Client: The target is an archaeal DUF3795 domain-containing protein, or possibly one domain of it. Its site spans loops and helices bearing both aromatic and charged side chains.

The target sequence is: MSNLFSPCGINCAACPWYKGEMEPQCAGCYAVEGKPFWGTCEAFSCAAEHGVEHCGLCSDFPCREFMTRYDPREGPENALMRAGLLAYRAKYGDEEALELLEKAESYEKPE

The starting binder, a nanobody, is: QVQLVESGGGVVQPGRSLRLSCAASGFTSGVILMGWYRQAPGKQRELVARIIINDGETNYADSVKGRFTISRDNSKNTMYLQMNSLKPEDTAVYYCAAFEAYRGLPPLLHWGQGTQVTVSS

Co-folded model of the target and the binder:
Amino acid sequence: MSNLFSPCGINCAACPWYKGEMEPQCAGCYAVEGKPFWGTCEAFSCAAEHGVEHCGLCSDFPCREFMTRYDPREGPENALMRAGLLAYRAKYGDEEALELLEKAESYEKPE
Amino acid sequence: QVQLVESGGGVVQPGRSLRLSCAASGFTSGVILMGWYRQAPGKQRELVARIIINDGETNYADSVKGRFTISRDNSKNTMYLQMNSLKPEDTAVYYCAAFEAYRGLPPLLHWGQGTQVTVSS
């Protein structure tokens, strides 16, 4: 369960490296202690320094640093979605947040 | 527009060498990692070698350690893979990859078109 969430709200269940579709396979942010194969993750280090499991538990959340972490070619929608997920996770826990994520991934819009 | 252009592939006999090149251009953010992946028919695309741009740290798949060397020419924005002592199991399409980092997000991954390397007697 915890290996499916990163401290910054990335959904590991949809990540090709976590799923084993690409090598090297990623074991998740907590398993690699914030040092995935592509480098050291500043978001993980920040959460650890503040003594929180994820950014949603930080007293400064949502901070400007978090909200500006998005691909500028795609825009801020990803940051907004991750902020919402982490706020929900912080209030209701990992299990509730995972259920919502799974519902979002399989959502069939009404005709 | 991001472009990664591979060259240097070909057909060679076992034990011979090839040098692959990847010319990279068009990035708007910082590149944190460049690397070579390969994919043989029916197999997953696998990392062969990568180099971390900021500190030059390299890593290699176990199957190529001691035979392959990744390097980069900063002045030309070109990455190389020197492949020595080639074996038939090295036969694959080789892809240049660049990871355009966005500070703790999944990296934006760019691929080249691939270059075929075939090692056969």

How do they meet?

Consultant: Mostly through the binder's CDR3 loop, which reaches the target's aromatic W17, F37 and W38, its acidic E42 and E65, and its stretch from R69 to R73. Numbering is sequential along each chain, not an antibody scheme. All structures and effects on binding here are computed, so treat them as reasonable guesses rather than measurements.

Client: Does L105W, in CDR3, give the binder better affinity than the start?

Consultant: No, predicted affinity is about equal, so the start stays. Leucine lies against target R69, Y70 and R82. Tryptophan keeps R69 and trades the others for C8, I10 and A43, while binder E100 loses its salt bridge to target R73. Gains and losses may cancel.

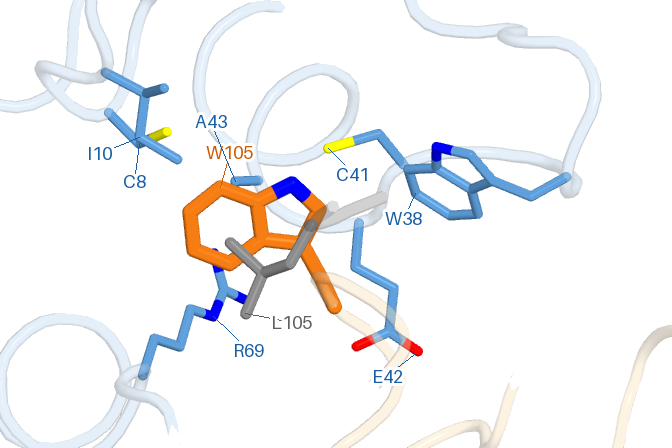
L105W near target C8, I10, A43 and R69, with the old binder overlaid on the new pose, the old side chain gray, the new orange and target residues blue. Dashes in these pictures mark polar contacts in a single prediction; the discussion ignores those that don't recur across predictions.

Client: Is binding stronger or weaker with Y102F+G104V in CDR3?

Consultant: Neither; it is predicted to be about equal, and the start stays. Y102 rests on target Y70, D71 and P72, while G104 only grazes the site. The mutations remove a hydroxyl and add a branched side chain, but the pose is too uncertain to show how they fit.

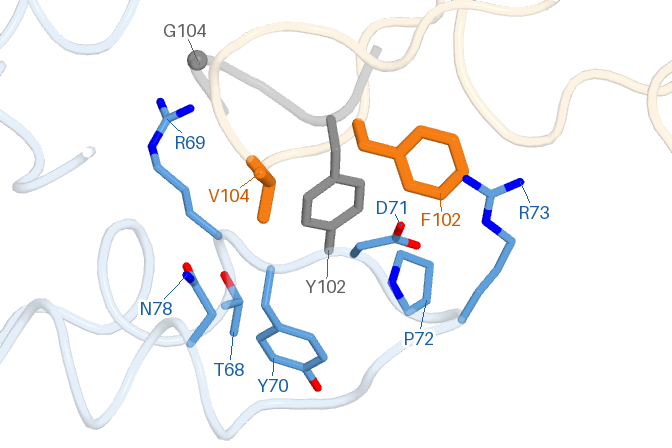
Y102F+G104V with target Y70, D71 and P72.

Client: I'm thinking about L33K+L109F. Worth it?

Consultant: Probably not; binding is predicted to fall. L33, in CDR1, contacts target F37 and W38, and L109, in CDR3, contacts target W17. A charged lysine may suit that aromatic surface poorly, though there is no reliable pose and the bulkier phenylalanine could contribute.

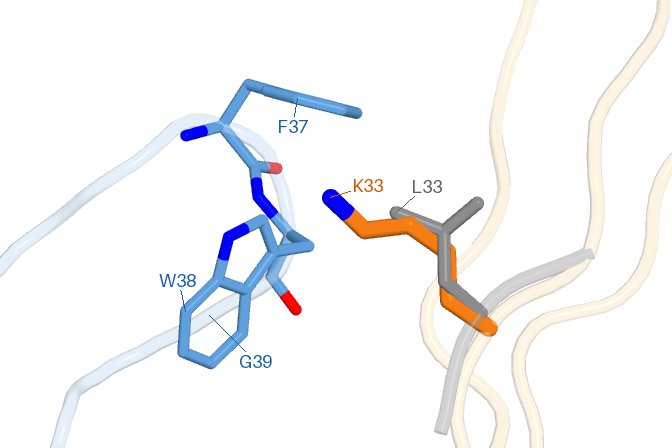
L33K overlaid on the earlier pose, beside target F37, W38 and G39.

Client: Does R103H+P106T bind less well than the start?

Consultant: Yes, less well, by prediction. In CDR3, R103 forms salt bridges with target E42 and E65, and P106 sits against target I10. Histidine is shorter and mostly neutral, and threonine lacks proline's rigid ring. Either could matter, but their placement is uncertain.

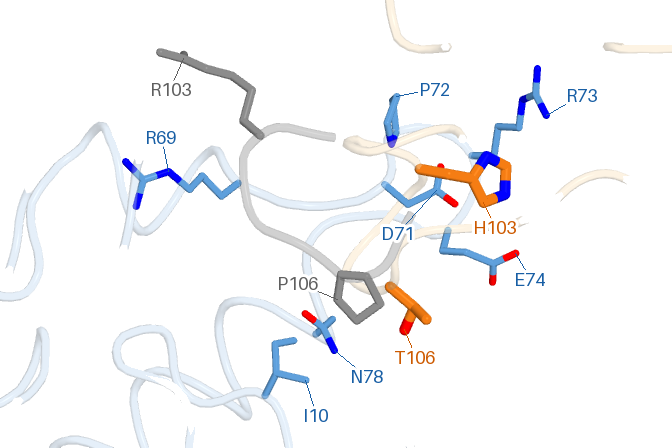
R103H+P106T overlaid on the earlier pose, near target I10, R69, D71 and R73.

Client: Is the binder worse after L33V+F99V?

Consultant: Yes, it is expected to bind worse. L33 and CDR3's F99 together cover target W17, F37 and W38. Valines are hydrophobic too but may be too short to reach those rings, an inference with no dependable pose behind it.

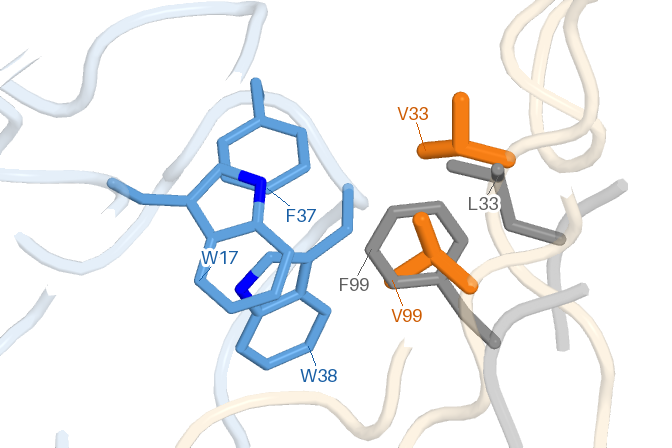
L33V+F99V with target W17, F37 and W38.

Client: Does L33D+L105E improve affinity?

Consultant: No, predicted affinity is poorer, so the start remains the best design so far. Acids replace leucines that touch target F37, W38, R69, Y70 and R82. The new contacts are unclear, but burying charge against aromatic rings may cost more than the arginines repay.

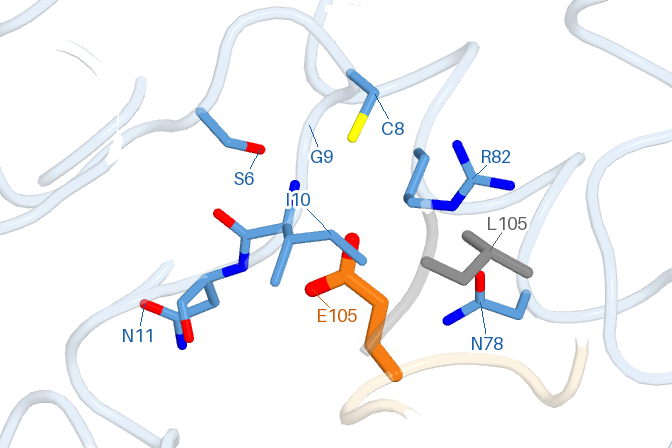
L105E overlaid on the earlier pose, near target C8, I10, N78 and R82.

Client: Which word fits binding with R103G+L109P, stronger or weaker?

Consultant: Stronger, in the prediction, and both mutations carry forward. Glycine gives up the salt bridges to target E42 and E65. Proline trades leucine's contact with target W17 for a backbone hydrogen bond to target R73, and binder P107 gains one to W17. Proline may set a favorable loop shape, though neither mutation appears alone.

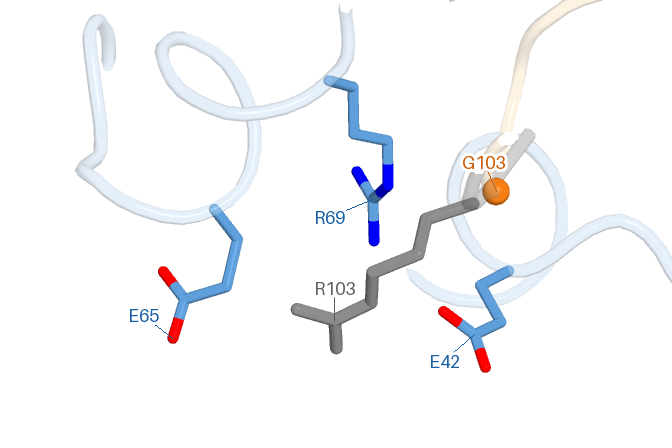
R103G with target E42, E65 and R69.

Client: Would L105W+P106W be worth adding?

Consultant: Probably not; a large fall in binding is predicted. L105 now touches target I10 and Y70, and P106 touches target I10 and C15. Two big rings may crowd this spot, or losing proline may loosen the loop. No trustworthy pose settles it.

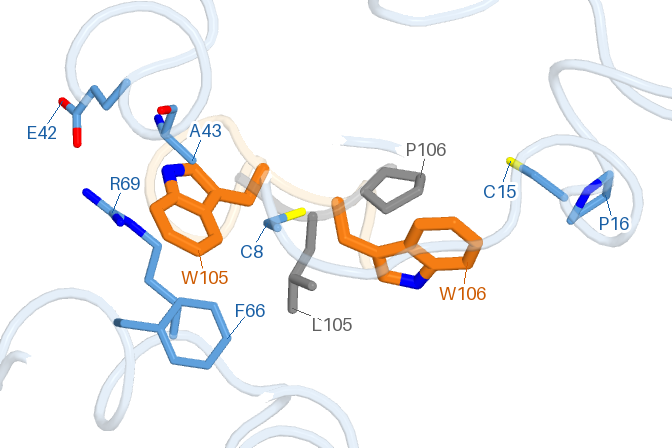
L105W+P106W overlaid on the earlier pose, near target C8, C15, F66 and R69.

Client: Does I32V, in CDR1, bind less well than the best design so far?

Consultant: No, it is predicted to bind better, and it is kept. Isoleucine touches target F37 and W38, whereas valine, one carbon smaller, touches only W38. It may fit more comfortably, but the contacts alone don't explain the gain.

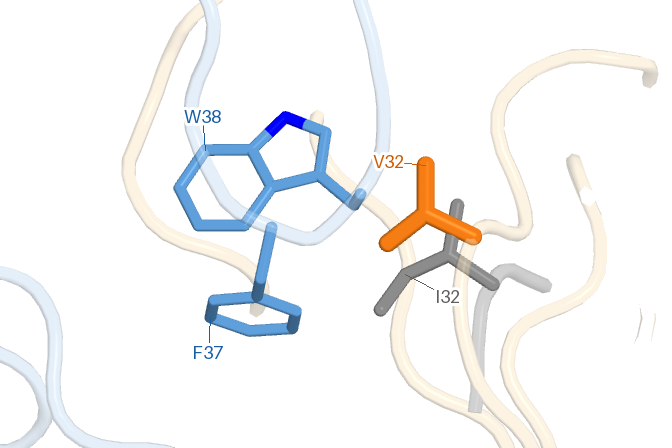
I32V with target F37 and W38.

Client: Does P107V+P109E make a worse binder?

Consultant: Yes, modelled binding is worse. Valine still touches target W17 but loses the backbone hydrogen bond to it and the contact with target W38. Glutamate loses the backbone bond to target R73, and binder Y102 leaves target Y70, D71 and P72. One or both prolines may hold CDR3 in shape.

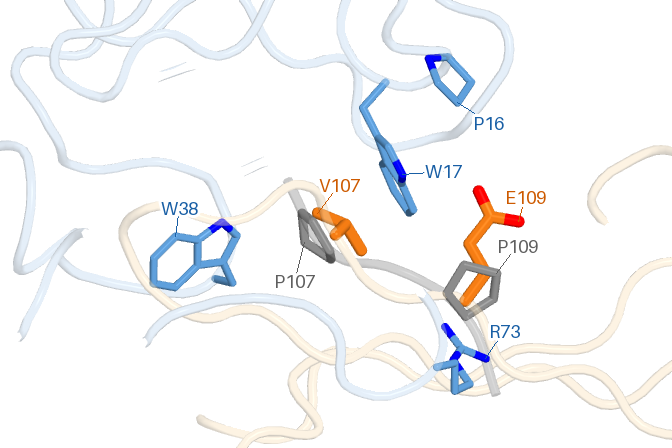
P107V+P109E with target P16, W17, W38 and R73.

Client: Does G103R+G104E give better affinity?

Consultant: Yes, predicted affinity is better, making this the best design so far. The restored arginine keeps glycine's backbone hydrogen bond to target R69 and adds a salt bridge to target E65. Where G104 hardly made contact, glutamate lies against target T40 and C41 and forms a backbone bond to target W38. Binder E100 also regains its salt bridge to target R73. Together these seem to outweigh having like charges near target R69 and E42.

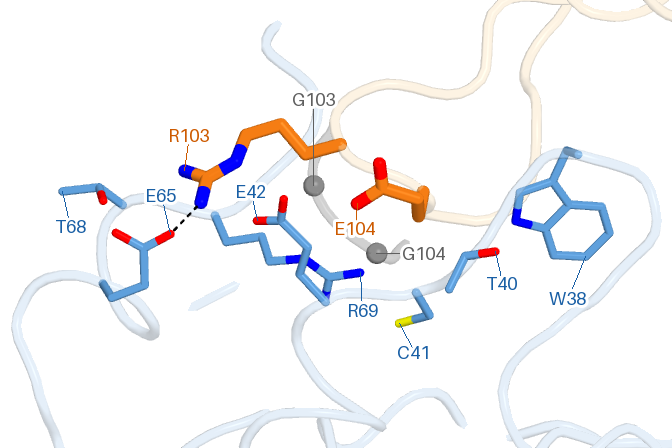
G103R+G104E with target W38, T40, C41, E42, E65 and R69.

Client: Stronger or weaker with L33Y?

Consultant: Neither; computed binding is about equal, so leucine stays. Tyrosine keeps the contacts with target W17 and F37 and adds M22, but binder E100's salt bridge goes. There appears to be room for a ring, without net benefit.

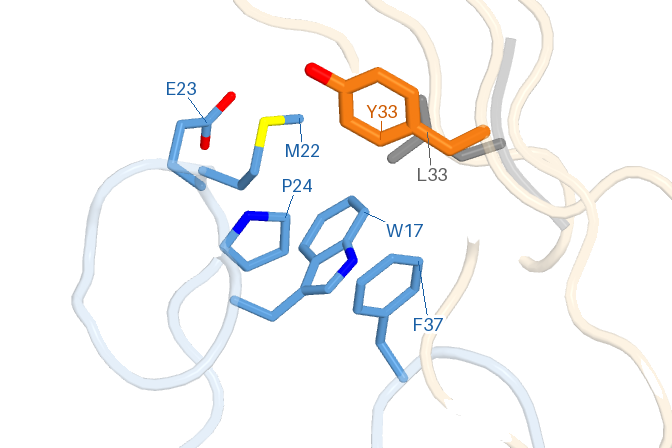
L33Y with target W17, M22 and F37.

Client: Is R103S+L105D worth making?

Consultant: Probably not; binding is expected to drop. Serine loses the salt bridge to target E65. Aspartate gains a backbone hydrogen bond to target W38, but gives up leucine's packing against target I10, R69 and Y70 and sits near the target's acidic D71. Lost contacts and repulsion may both contribute.

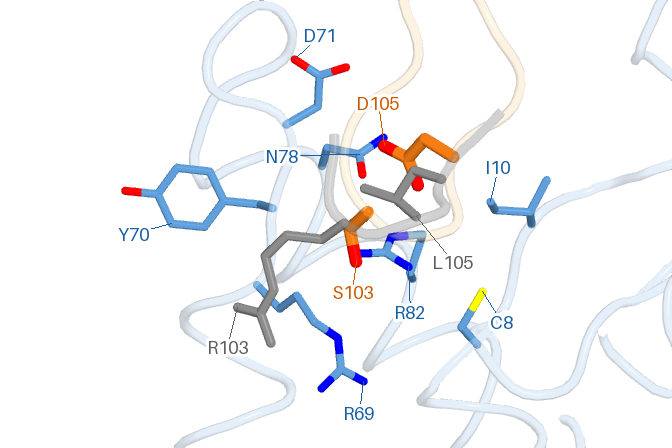
R103S+L105D with target I10, R69, Y70 and D71.

Client: Does the P107L design bind less well?

Consultant: Yes, far less well, according to the prediction. Leucine still touches target W17 and W38 and even adds F37, but the backbone hydrogen bond to W17 disappears, as do binder E100's bonds to target R73. Proline's constrained backbone probably matters more here than extra hydrophobic surface.

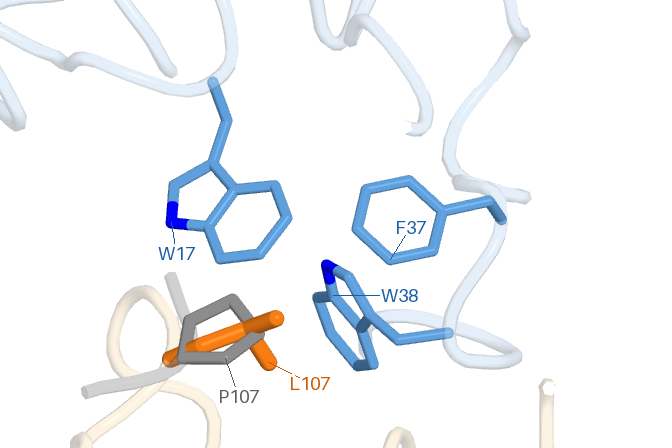
P107L with target W17, F37 and W38.

Client: Is the binder worse after E104F+P107T?

Consultant: Yes, predicted binding is much worse. Position 104 leaves target W38, T40 and C41 for C8, A43 and R69, while position 107 leaves target W17 and W38 for D71. Both lose their backbone hydrogen bonds, suggesting a rearranged loop. That fits the other replacements of P107, though phenylalanine may share the blame.

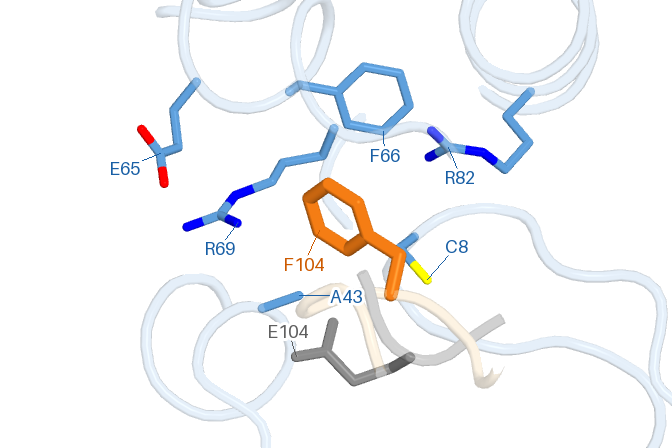
E104F near target C8, A43 and R69, with the old binder overlaid on the new pose.

Client: Does A101T, in CDR3, raise affinity?

Consultant: No, expected affinity is about equal, and alanine stays. Both residues rest on target W38, and threonine's extra hydroxyl and methyl find no new partner.

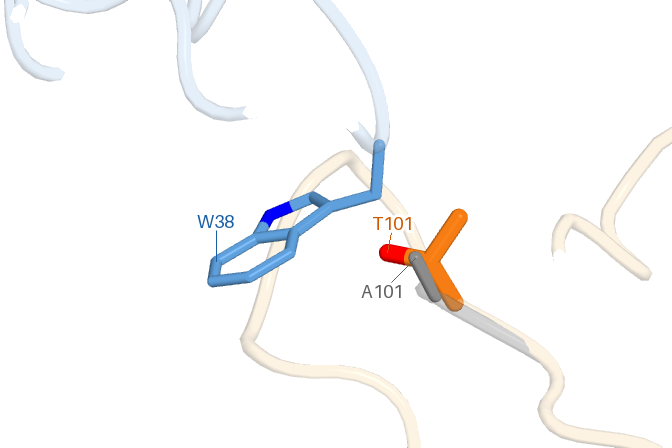
A101T with target W38.

Client: And E104S+H110Y, both in CDR3: stronger or weaker?

Consultant: Neither; modelled binding is about the same, so the pair is not kept. Serine retains the backbone hydrogen bond to target W38 and bonds to target T40's backbone, suggesting that position 104 needs no charge. Tyrosine still lies against target R73, without histidine's hydrogen bond.

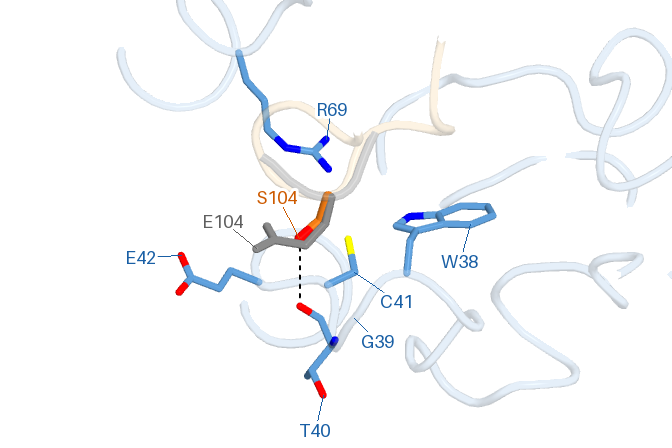
E104S with target W38, T40, C41 and E42.

Client: What about F99L+L108T in CDR3? Worth it?

Consultant: Probably not; binding is predicted to fall sharply. Leucine at 99 keeps target W17 but trades M22 for F37. L108 lies along target D71, R73 and E74, with a backbone hydrogen bond to R73, whereas the smaller, polar threonine makes no lasting contact. That loss is a plausible cause, but it can't be separated from losing the ring at 99.

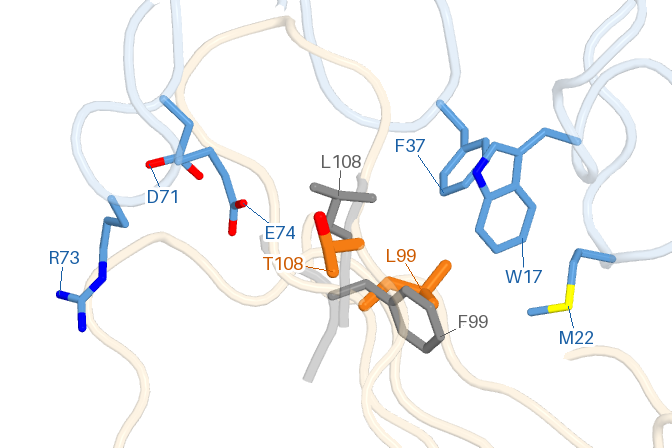
F99L+L108T with target W17, M22, F37, D71, R73 and E74.

Client: Which design is best overall?

Consultant: The one carrying I32V+G104E+L109P, with R103 back as it began. It is predicted to bind far better than the start, with a confidently modelled interface.

Its sequence is: QVQLVESGGGVVQPGRSLRLSCAASGFTSGVVLMGWYRQAPGKQRELVARIIINDGETNYADSVKGRFTISRDNSKNTMYLQMNSLKPEDTAVYYCAAFEAYRELPPLPHWGQGTQVTVSS

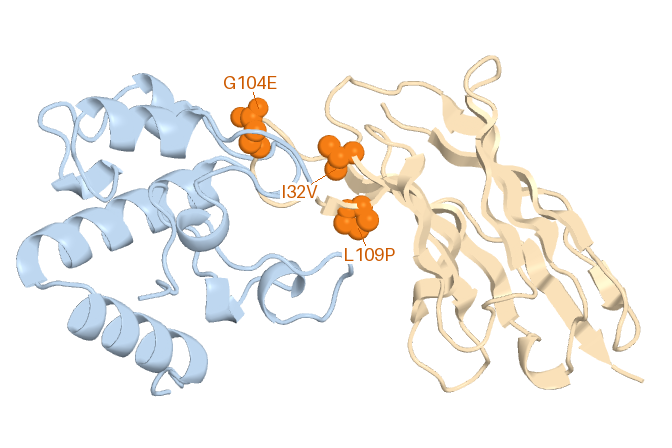
The whole final complex, with the target pale blue, the binder pale orange and side chains that differ from the start as orange spheres.

Client: So what does this target want from a binder?

Consultant: The predictions favor a proline-rich CDR3 that makes backbone hydrogen bonds to target W17, W38, R69 and R73. Binder P107, against target W17 and W38, has the clearest support. Paired mutations also point to proline at 106 and 109, phenylalanine at 99, leucine at 108 and a hydrophobic residue at 105. Arginine at 103 reaches target E65, though a design can improve without it, and glutamate or serine suits 104. In CDR1, the predictions favor valine at 32 and leucine or tyrosine at 33 against the target's aromatic rings. CDR2's R50, I52 and N59 add contacts around target E23 and P24, but are never varied.

The predictions argue most directly against replacing P107. With the caution due to paired mutations, they also disfavor charge at 33, acids at 105, smaller side chains at 33, 99 and 108, and tryptophans at 105 and 106 together.